# Antibody side chains at an arginine-rich site on SdhE

This site on the FAD assembly factor SdhE, from Pseudomonadota, posed a mixed chemical problem. A tryptophan lay among arginines, with acidic residues and the amino terminus alongside, so a binder had to accommodate aromatic surface, both charges and exposed backbone.

Target sequence: MSINRGRVRWQCRRALLELDLVFMRFLERHFDRLTDDQLADLDDLLRCDDYDLWAFVNGSKACEVDRWKEMVGLLRQR

Starting antibody Fv: VH: QVQLQESGPGLVKPSQTLSLTCSFSGFSISSIHFGAGWIRQPSGKGLEWLAHIYSMDDKEYNPSLKSRLTISKDTSKNQVSLKITSVTAADTAVYFCARMVQPTGVLESWGQGTLVTVSS VL: DIQMTQSTSSLSASVGDRVTITCRASQSIKKNLNWYQQKPGKAVKLLIYWASKLQSGVPSRFSGSGSGTDYTLTISSLQQEDFATYFCQQDWSTSETFGQGTKLEIK

Structure prediction before any mutation:
């Protein structure tokens, strides 16, 4: 099974500047090492709007979706 | 309103290279959100995905056709192009371009298509 | 490649009928399933994405459902303008694939 990595990478580019910078760092540090299952969880998380994603990443909103928690954790890393 | 228009040669001889262009209006393909694809439909048959191109210049090709396909973009002309080398009668089809949208990744806006016949 | 099968290639129905079109994937696509409408000489129109989400501007009589390998498109009350060919498409894998289409003919 092969997930569309180019599409998921494209979906990491966000309109909210602070969030886009977080995703650019994530793309450099973590993206290429993700398994297909991890990419599927990321792809699902990326369907959130920028404000919800930013709230997860900056910690102002708890992430309650279990399959997203690992990706949110990686996004929170410097 | 986003509009896409395919342009192609209409008729191509076997073994030649087929060149297609998709012109965008109402949307800049220099946007970091840009994504597009090419799809074809032989007469009386289903749709076949050919390629995607994204703002970060990632490209993806249908594996069965990859050795013959090249997708590119020209941001100054607001155009996406597809080339198919070594064409045969099997490449006769209506060719569509479509814009992919975020966050769904779906082919939301399609052109009306352009017929290309690989002639005898 | 993930094969998408629409078992019915042609379907006849009357205005007002409830119509169901099915699509089966050769492996689980985890609701990464889209439905498109095609009419001759017209741009292809997206109807449903993510198996069940209605695209903006599409009439509410259209709905989608399914999970895993089995998906359906339903038109709850068929209208004259719904005469078209309907395609399912998976975008789970890099090699996106379409079903062969179901032509809906209105009597």
């Amino acid at each position: 099974m092969s997930i569309n990595r180019g599409r998921v990478r494209w979906q990491c580019r966000r309109a909210l500047l602070e969030l886009d910078l977080v995703f650019m760092r994530f793309l450099e540090r973590h993206f290429d090492r993700l398994t297909d299952d991890q990419l599927a969880d990321l792809d699902d998380l990326l369907r959130c709007d920028d404000y919800d994603l930013w709230a997860f990443v900056n910690g102002s909103k708890a992430c309650e979706v279990d399959r997203w928690k690992e990706m949110v954790g990686l996004l929170r890393q410097r | 309103q986003v509009q896409l228009q395919e342009s192609g040669p209409g008729l191509v001889k076997p073994s030649q290279t087929l060149s297609l262009t998709c012109s965008f209006s109402g949307f800049s393909i220099s946007s970091i959100h840009f994504g597009a694809g090419w799809i074809r439909q032989p007469s009386g048959k289903g749709l076949e995905w050919l390629a995607h191109i994204y703002s970060m210049d990632d490209k993806e090709y249908n594996p069965s056709l990859k050795s013959r396909l090249t997708i590119s973009k020209d941001t100054s002309k607001n155009q996406v192009s597809l080339k198919i080398t070594s064409v045969t009668a099997a490449d006769t089809a209506v060719y569509f371009c479509a814009r992919m949208v975020q966050p769904t990744g779906v082919l939301e806006s399609w052109g009306q298509g352009t017929l290309v016949t690989v002639s005898s | 490649d993930i094969q998408m099968t629409q078992s019915t290639s042609s379907l006849s129905a009357s205005v007002g009928d409830r119509v169901t079109i099915t699509c089966r994937a050769s492996q689980s696509i985890k609701k990464n399933l889209n439905w498109y409408q095609q009419k001759p000489g017209k741009a292809v129109k997206l109807l449903i994405y993510w198996a069940s989400k209605l695209q903006s501007g599409v009439p509410s009589r259209f709905s989608g459902s399914g999970s895993g390998t089995d998906y359906t498109l339903t038109i709850s009350s068929l209208q004259q303008e719904d005469f078209a060919t309907y395609f399912c498409q998976q975008d789970w894998s890099t090699s996106e694939t379409f079903g062969q289409g179901t032509k809906l003919e209105i009597k």

All structures were computed, and every judgment of binding came from prediction rather than measurement. H: and L: mark the antibody's heavy and light chains, each numbered sequentially; unprefixed residues belong to SdhE. Each mutant was built on and compared with the reference, the best design up to that point.

## CDR-H2, CDR-L3 and the target's amino terminus

The first mutant was H:D58G/L:T94S. H:D58 had touched G6 and formed a salt bridge with R9, while L:T94 hydrogen-bonded to the backbone of S2 and I3. Predicted binding was unchanged. Glycine made no lasting contact and serine rested against N4, suggesting that the original bonds added little net benefit.

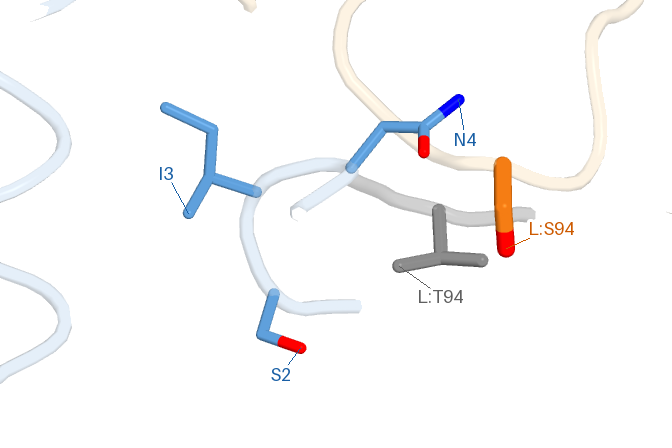
L:T94S is shown near S2, I3 and N4, with the old side chain gray, the new one orange and target residues blue. These views use one predicted model apiece and draw its polar contacts as dashes; the text counts only contacts that most of the models share.

H:E60Q/L:W92F replaced a glutamate bonded to N4 and the G6 backbone, and a tryptophan lying against I3 and A40. The pair came out level in the prediction. Glutamine kept the N4 bond, which needs no charge, and phenylalanine met M1, perhaps offsetting the lost packing.

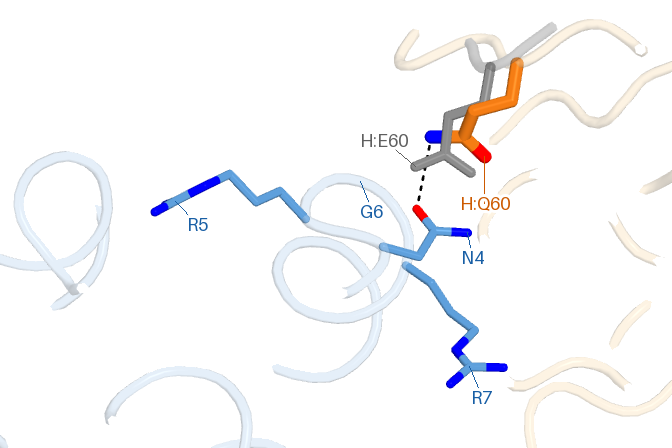
H:E60Q is shown with N4, R5, G6 and R7.

## Around R7, W10 and N4

In H:M100W/L:W50M, the original CDR-H3 methionine had contacted R7 and W10, and the CDR-L2 tryptophan R47. This mutant was predicted to improve binding and became the reference. H:W100 kept the same partners, L:M50 reached D44 as well as R47, and hydrogen bonds to R13 and R47 appeared elsewhere as those of H:E60 vanished. A broad indole plausibly suited the flat groups of R7 and W10, although either substitution could have contributed.

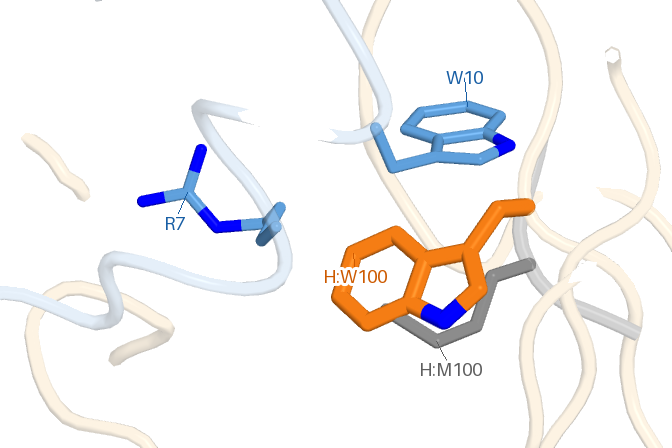
H:M100W is shown with R7 and W10.

H:H52A/L:T94E altered a CDR-H2 histidine that grazed N4 and the threonine now hydrogen-bonded to it. Predicted binding was reduced. Alanine had no stable partner, while glutamate touched N4 and paired its backbone with that of S2. These contacts did not explain the decline.

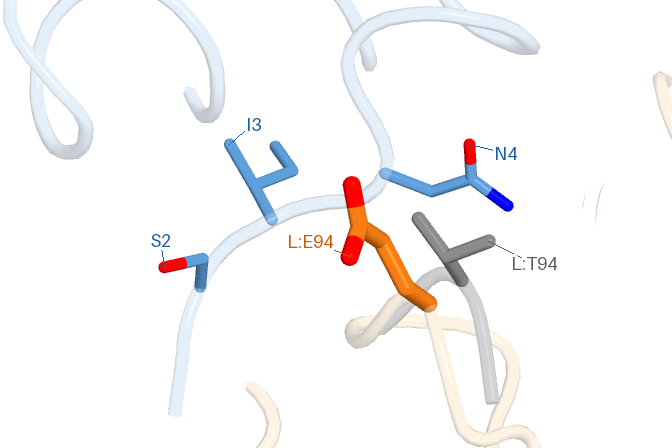
L:T94E is shown with S2, I3 and N4.

H:H33E replaced a CDR-H1 histidine that lay against R13 and R14, bonding to the R13 backbone and, through its own backbone, to W10. It came out ahead in the prediction and was carried forward. Glutamate retained only the W10 bond, and H:P103 gained contact with R47. Negative charge may have complemented the nearby arginines, though the glutamate formed no salt bridge.

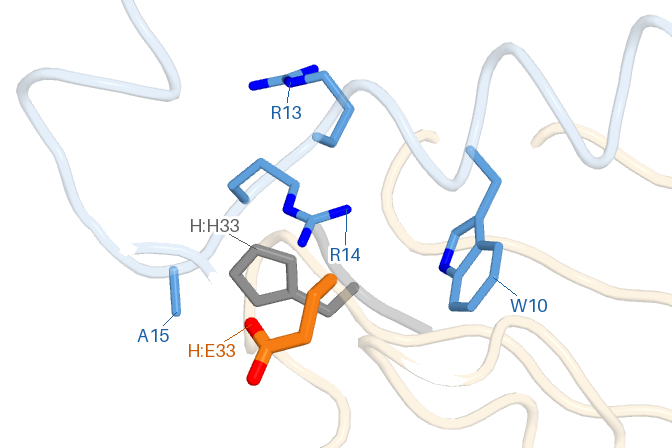
H:H33E is shown with W10, R13, R14 and A15.

L:T94E was then made alone, again replacing the threonine bonded to N4. The prediction showed no appreciable change. Glutamate stayed against N4 without the bond. This tolerance pointed toward H:H52A as the earlier liability, although the reference had changed in between.

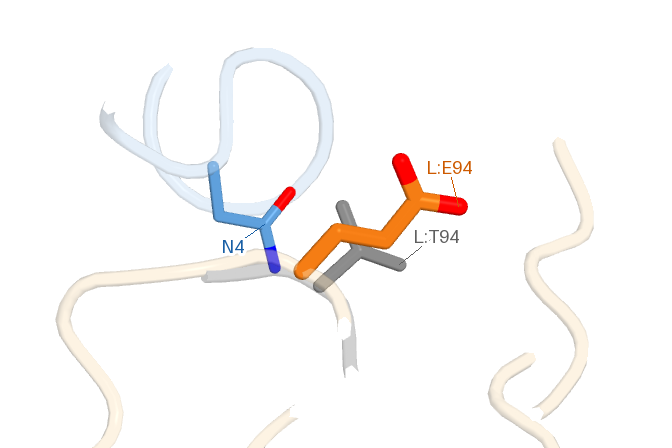
L:T94E is shown beside N4.

## The CDR-H3 and CDR-L3 surfaces

H:W100M/L:W92F exchanged two tryptophans. H:W100 had covered R7 and W10; L:W92 had touched S2, I3 and A40 and bonded to the backbones of M1 and N4. Predicted binding was sharply reduced. Methionine held W10 but not R7, phenylalanine only brushed R47, and CDR-H3 lost interactions with Q11, R47 and D49. Either smaller side chain might have unsettled the interface.

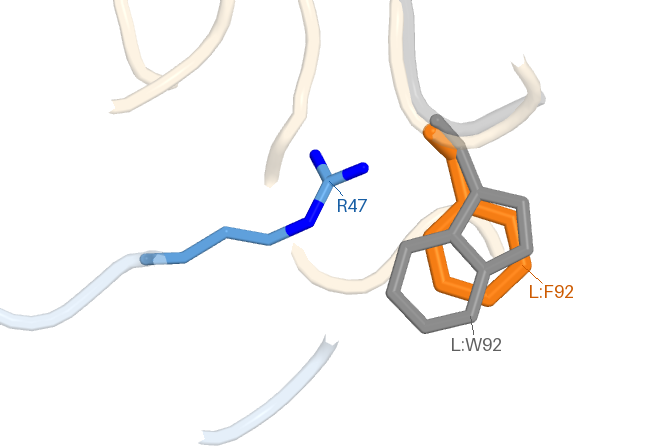
L:W92F is shown near R47, with the old binder superimposed on the new pose.

H:W100V changed only the tryptophan facing R7 and W10. It came out far behind in the prediction. The antibody shifted, valine reached only W10, and the same CDR-H3 interactions disappeared. The large ring probably both spanned R7 and W10 and supported the rest of its loop.

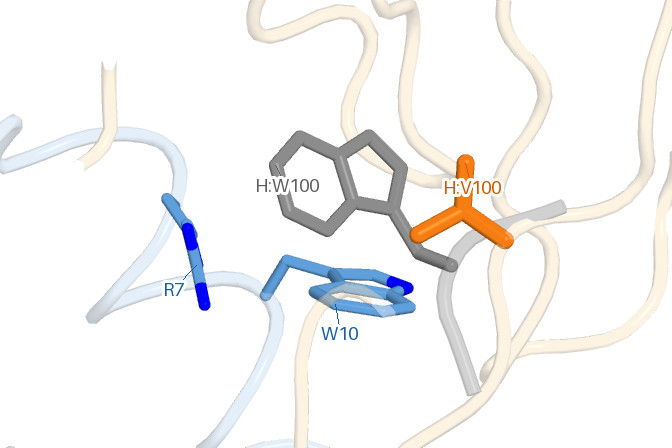
H:W100V is shown with R7 and W10.

L:W92F alone replaced the tryptophan between the amino terminus and A40. Predicted binding held steady. Phenylalanine preserved the packing with S2 and I3 and the N4 backbone bond, although L:N32 lost its bond to D43. The smaller ring apparently sufficed, implicating H:W100M in the double mutant's decline.

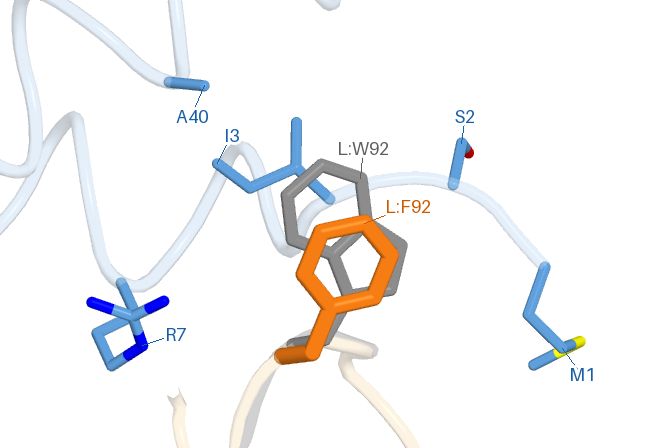
L:W92F is shown with M1, S2, I3, R7 and A40.

## From Q11 and R13 to the amino terminus

H:I32Y/H:V106W enlarged a CDR-H1 isoleucine resting on R13 and a CDR-H3 valine that scarcely reached R47. The pair was predicted to impair binding severely. No reliable arrangement of the complex emerged, so new contacts could not be assigned. Crowding by either ring was possible but unconfirmed.

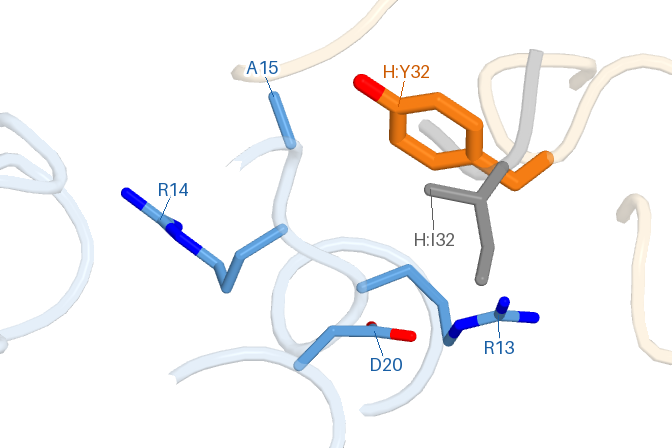
H:I32Y is shown with R13, R14, A15 and D20.

H:Q102L replaced a CDR-H3 glutamine that leaned on W10 and hydrogen-bonded to Q11 and the backbones of W10 and R13. Predicted binding fell steeply. Leucine touched W10 and Q11, but its side chain could not hydrogen-bond, and neighboring bonds from H:E33 and H:P103 also disappeared. The amide likely satisfied polar groups that a similarly sized hydrocarbon could only cover.

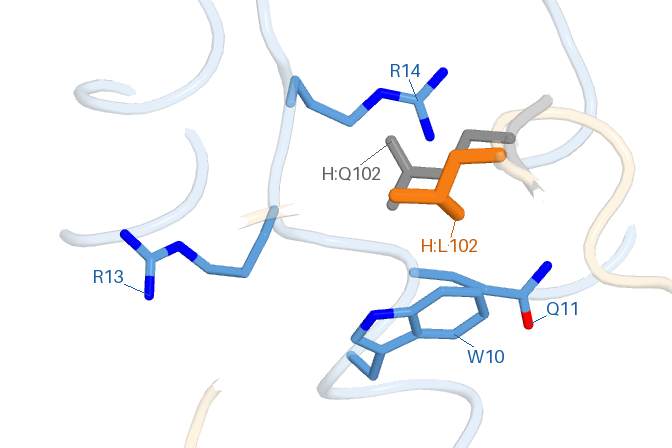
H:Q102L is shown with W10, Q11, R13 and R14.

L:W92H/L:S95I changed the tryptophan lying along the amino terminus and a serine in marginal contact with M1. This mutant came out behind in the prediction. Histidine met M1 and kept the N4 backbone bond but left S2, I3 and A40; isoleucine found no consistent partner. The more polar ring may have packed less well, though the effect of isoleucine was not isolated.

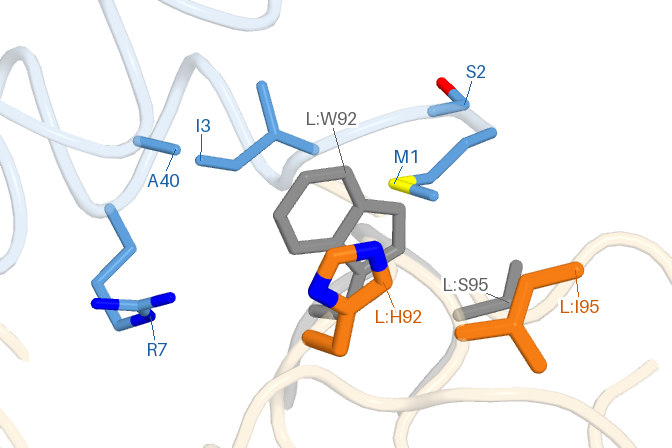
L:W92H/L:S95I is shown with M1, S2, I3, R7 and A40.

## CDR-H1 and the R13 loop

H:I32T put a small polar residue in place of the isoleucine against R13. The substitution was neutral in the prediction. Threonine bonded to the R14 backbone and H:E33 reached A15, possibly compensating for the lost packing.

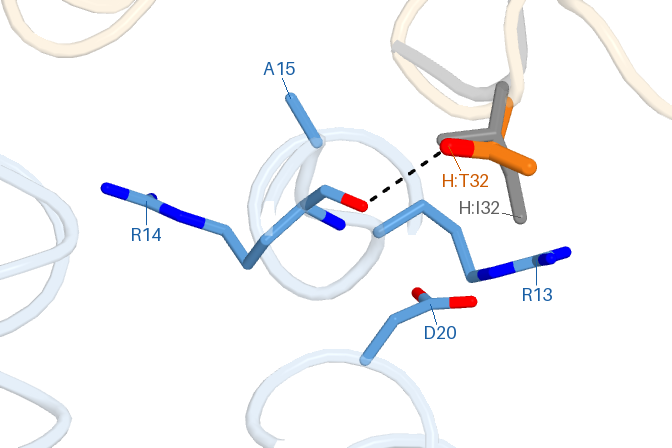
H:I32T is shown with R13, R14, A15 and D20.

H:I32E/L:T94L replaced that same isoleucine and the threonine bonded to N4. Predicted binding stayed about the same. Glutamate formed a salt bridge with R13 but approached the negatively charged D20, so attraction and repulsion may have cancelled. Leucine remained against N4, and H:Q102 lost its bond to the W10 backbone.

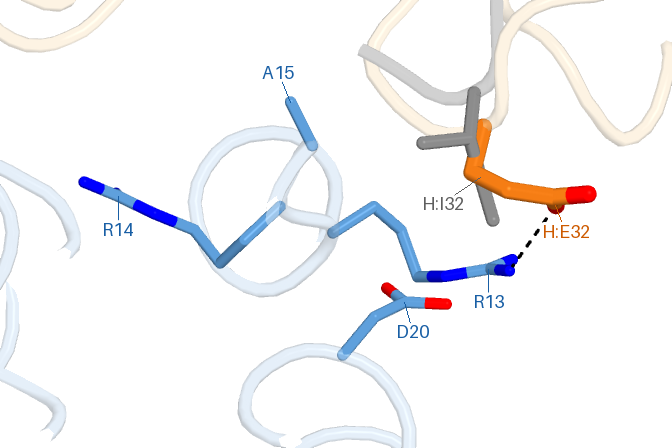
H:I32E is shown with R13, R14, A15 and D20.

## The helices bearing G6 and D43

H:D58M/L:N32Y changed a CDR-H2 aspartate that by now had no persistent contact and a CDR-L1 asparagine bonded to D43. Predicted binding was improved, making this mutant the reference. Methionine settled against G6, while tyrosine kept the D43 bond and added packing there. H:Y54 regained contact with R7, whose hydrogen bond to the L:D91 backbone gave way to one with the H:G105 backbone. Fuller coverage of the helices probably helped, but neither substitution could be credited alone.

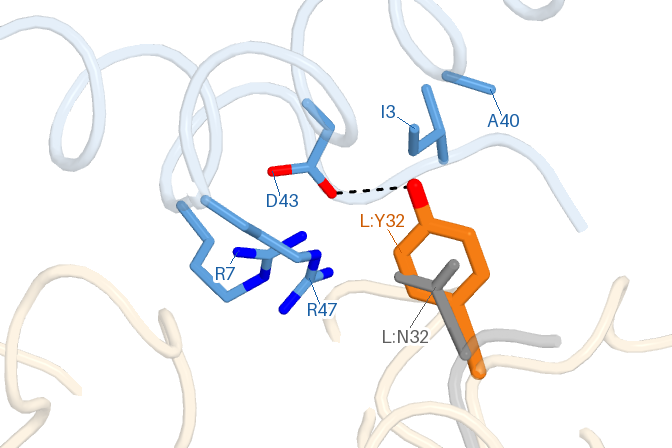
L:N32Y is shown with I3, R7, A40, D43 and R47.

## The whole interface

The best design combined H:H33E/H:D58M/H:M100W/L:N32Y/L:W50M and came out far ahead of the start in the prediction, with a confidently modelled interface.

Final sequences: VH: QVQLQESGPGLVKPSQTLSLTCSFSGFSISSIEFGAGWIRQPSGKGLEWLAHIYSMDMKEYNPSLKSRLTISKDTSKNQVSLKITSVTAADTAVYFCARWVQPTGVLESWGQGTLVTVSS VL: DIQMTQSTSSLSASVGDRVTITCRASQSIKKYLNWYQQKPGKAVKLLIYMASKLQSGVPSRFSGSGSGTDYTLTISSLQQEDFATYFCQQDWSTSETFGQGTKLEIK

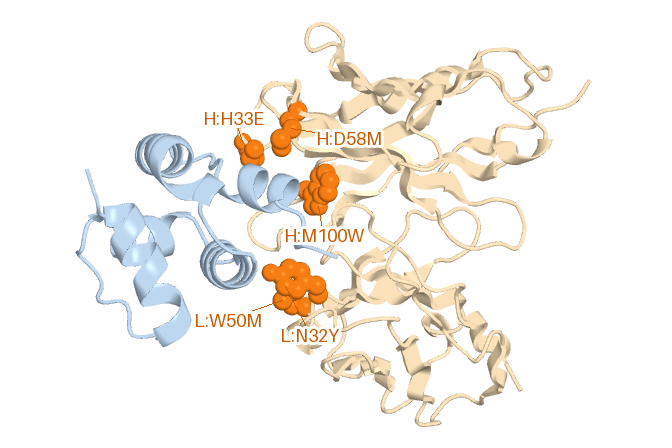
The final complex is shown with SdhE pale blue, the antibody pale orange and side chains differing from the start as orange spheres.

The predictions favored an interface centered on CDR-H3, with tryptophan at H:100 spanning R7 and W10, and glutamine at H:102 bonding to Q11 and the adjacent backbone. They preferred glutamate to histidine at H:33, near R13 and R14. Methionines at H:58 and L:50 and tyrosine at L:32 were supported only as members of pairs.

There was more latitude at L:92, which accepted tryptophan or phenylalanine, at L:94, which took polar, acidic or aliphatic residues, and at H:32, which tolerated threonine or glutamate. The predictions argued most clearly against shrinking H:100 or making H:102 nonpolar. They also disfavored introducing bulky rings at H:32 and H:106 together, the L:W92H/L:S95I pair and, less certainly, trimming H:52 to alanine.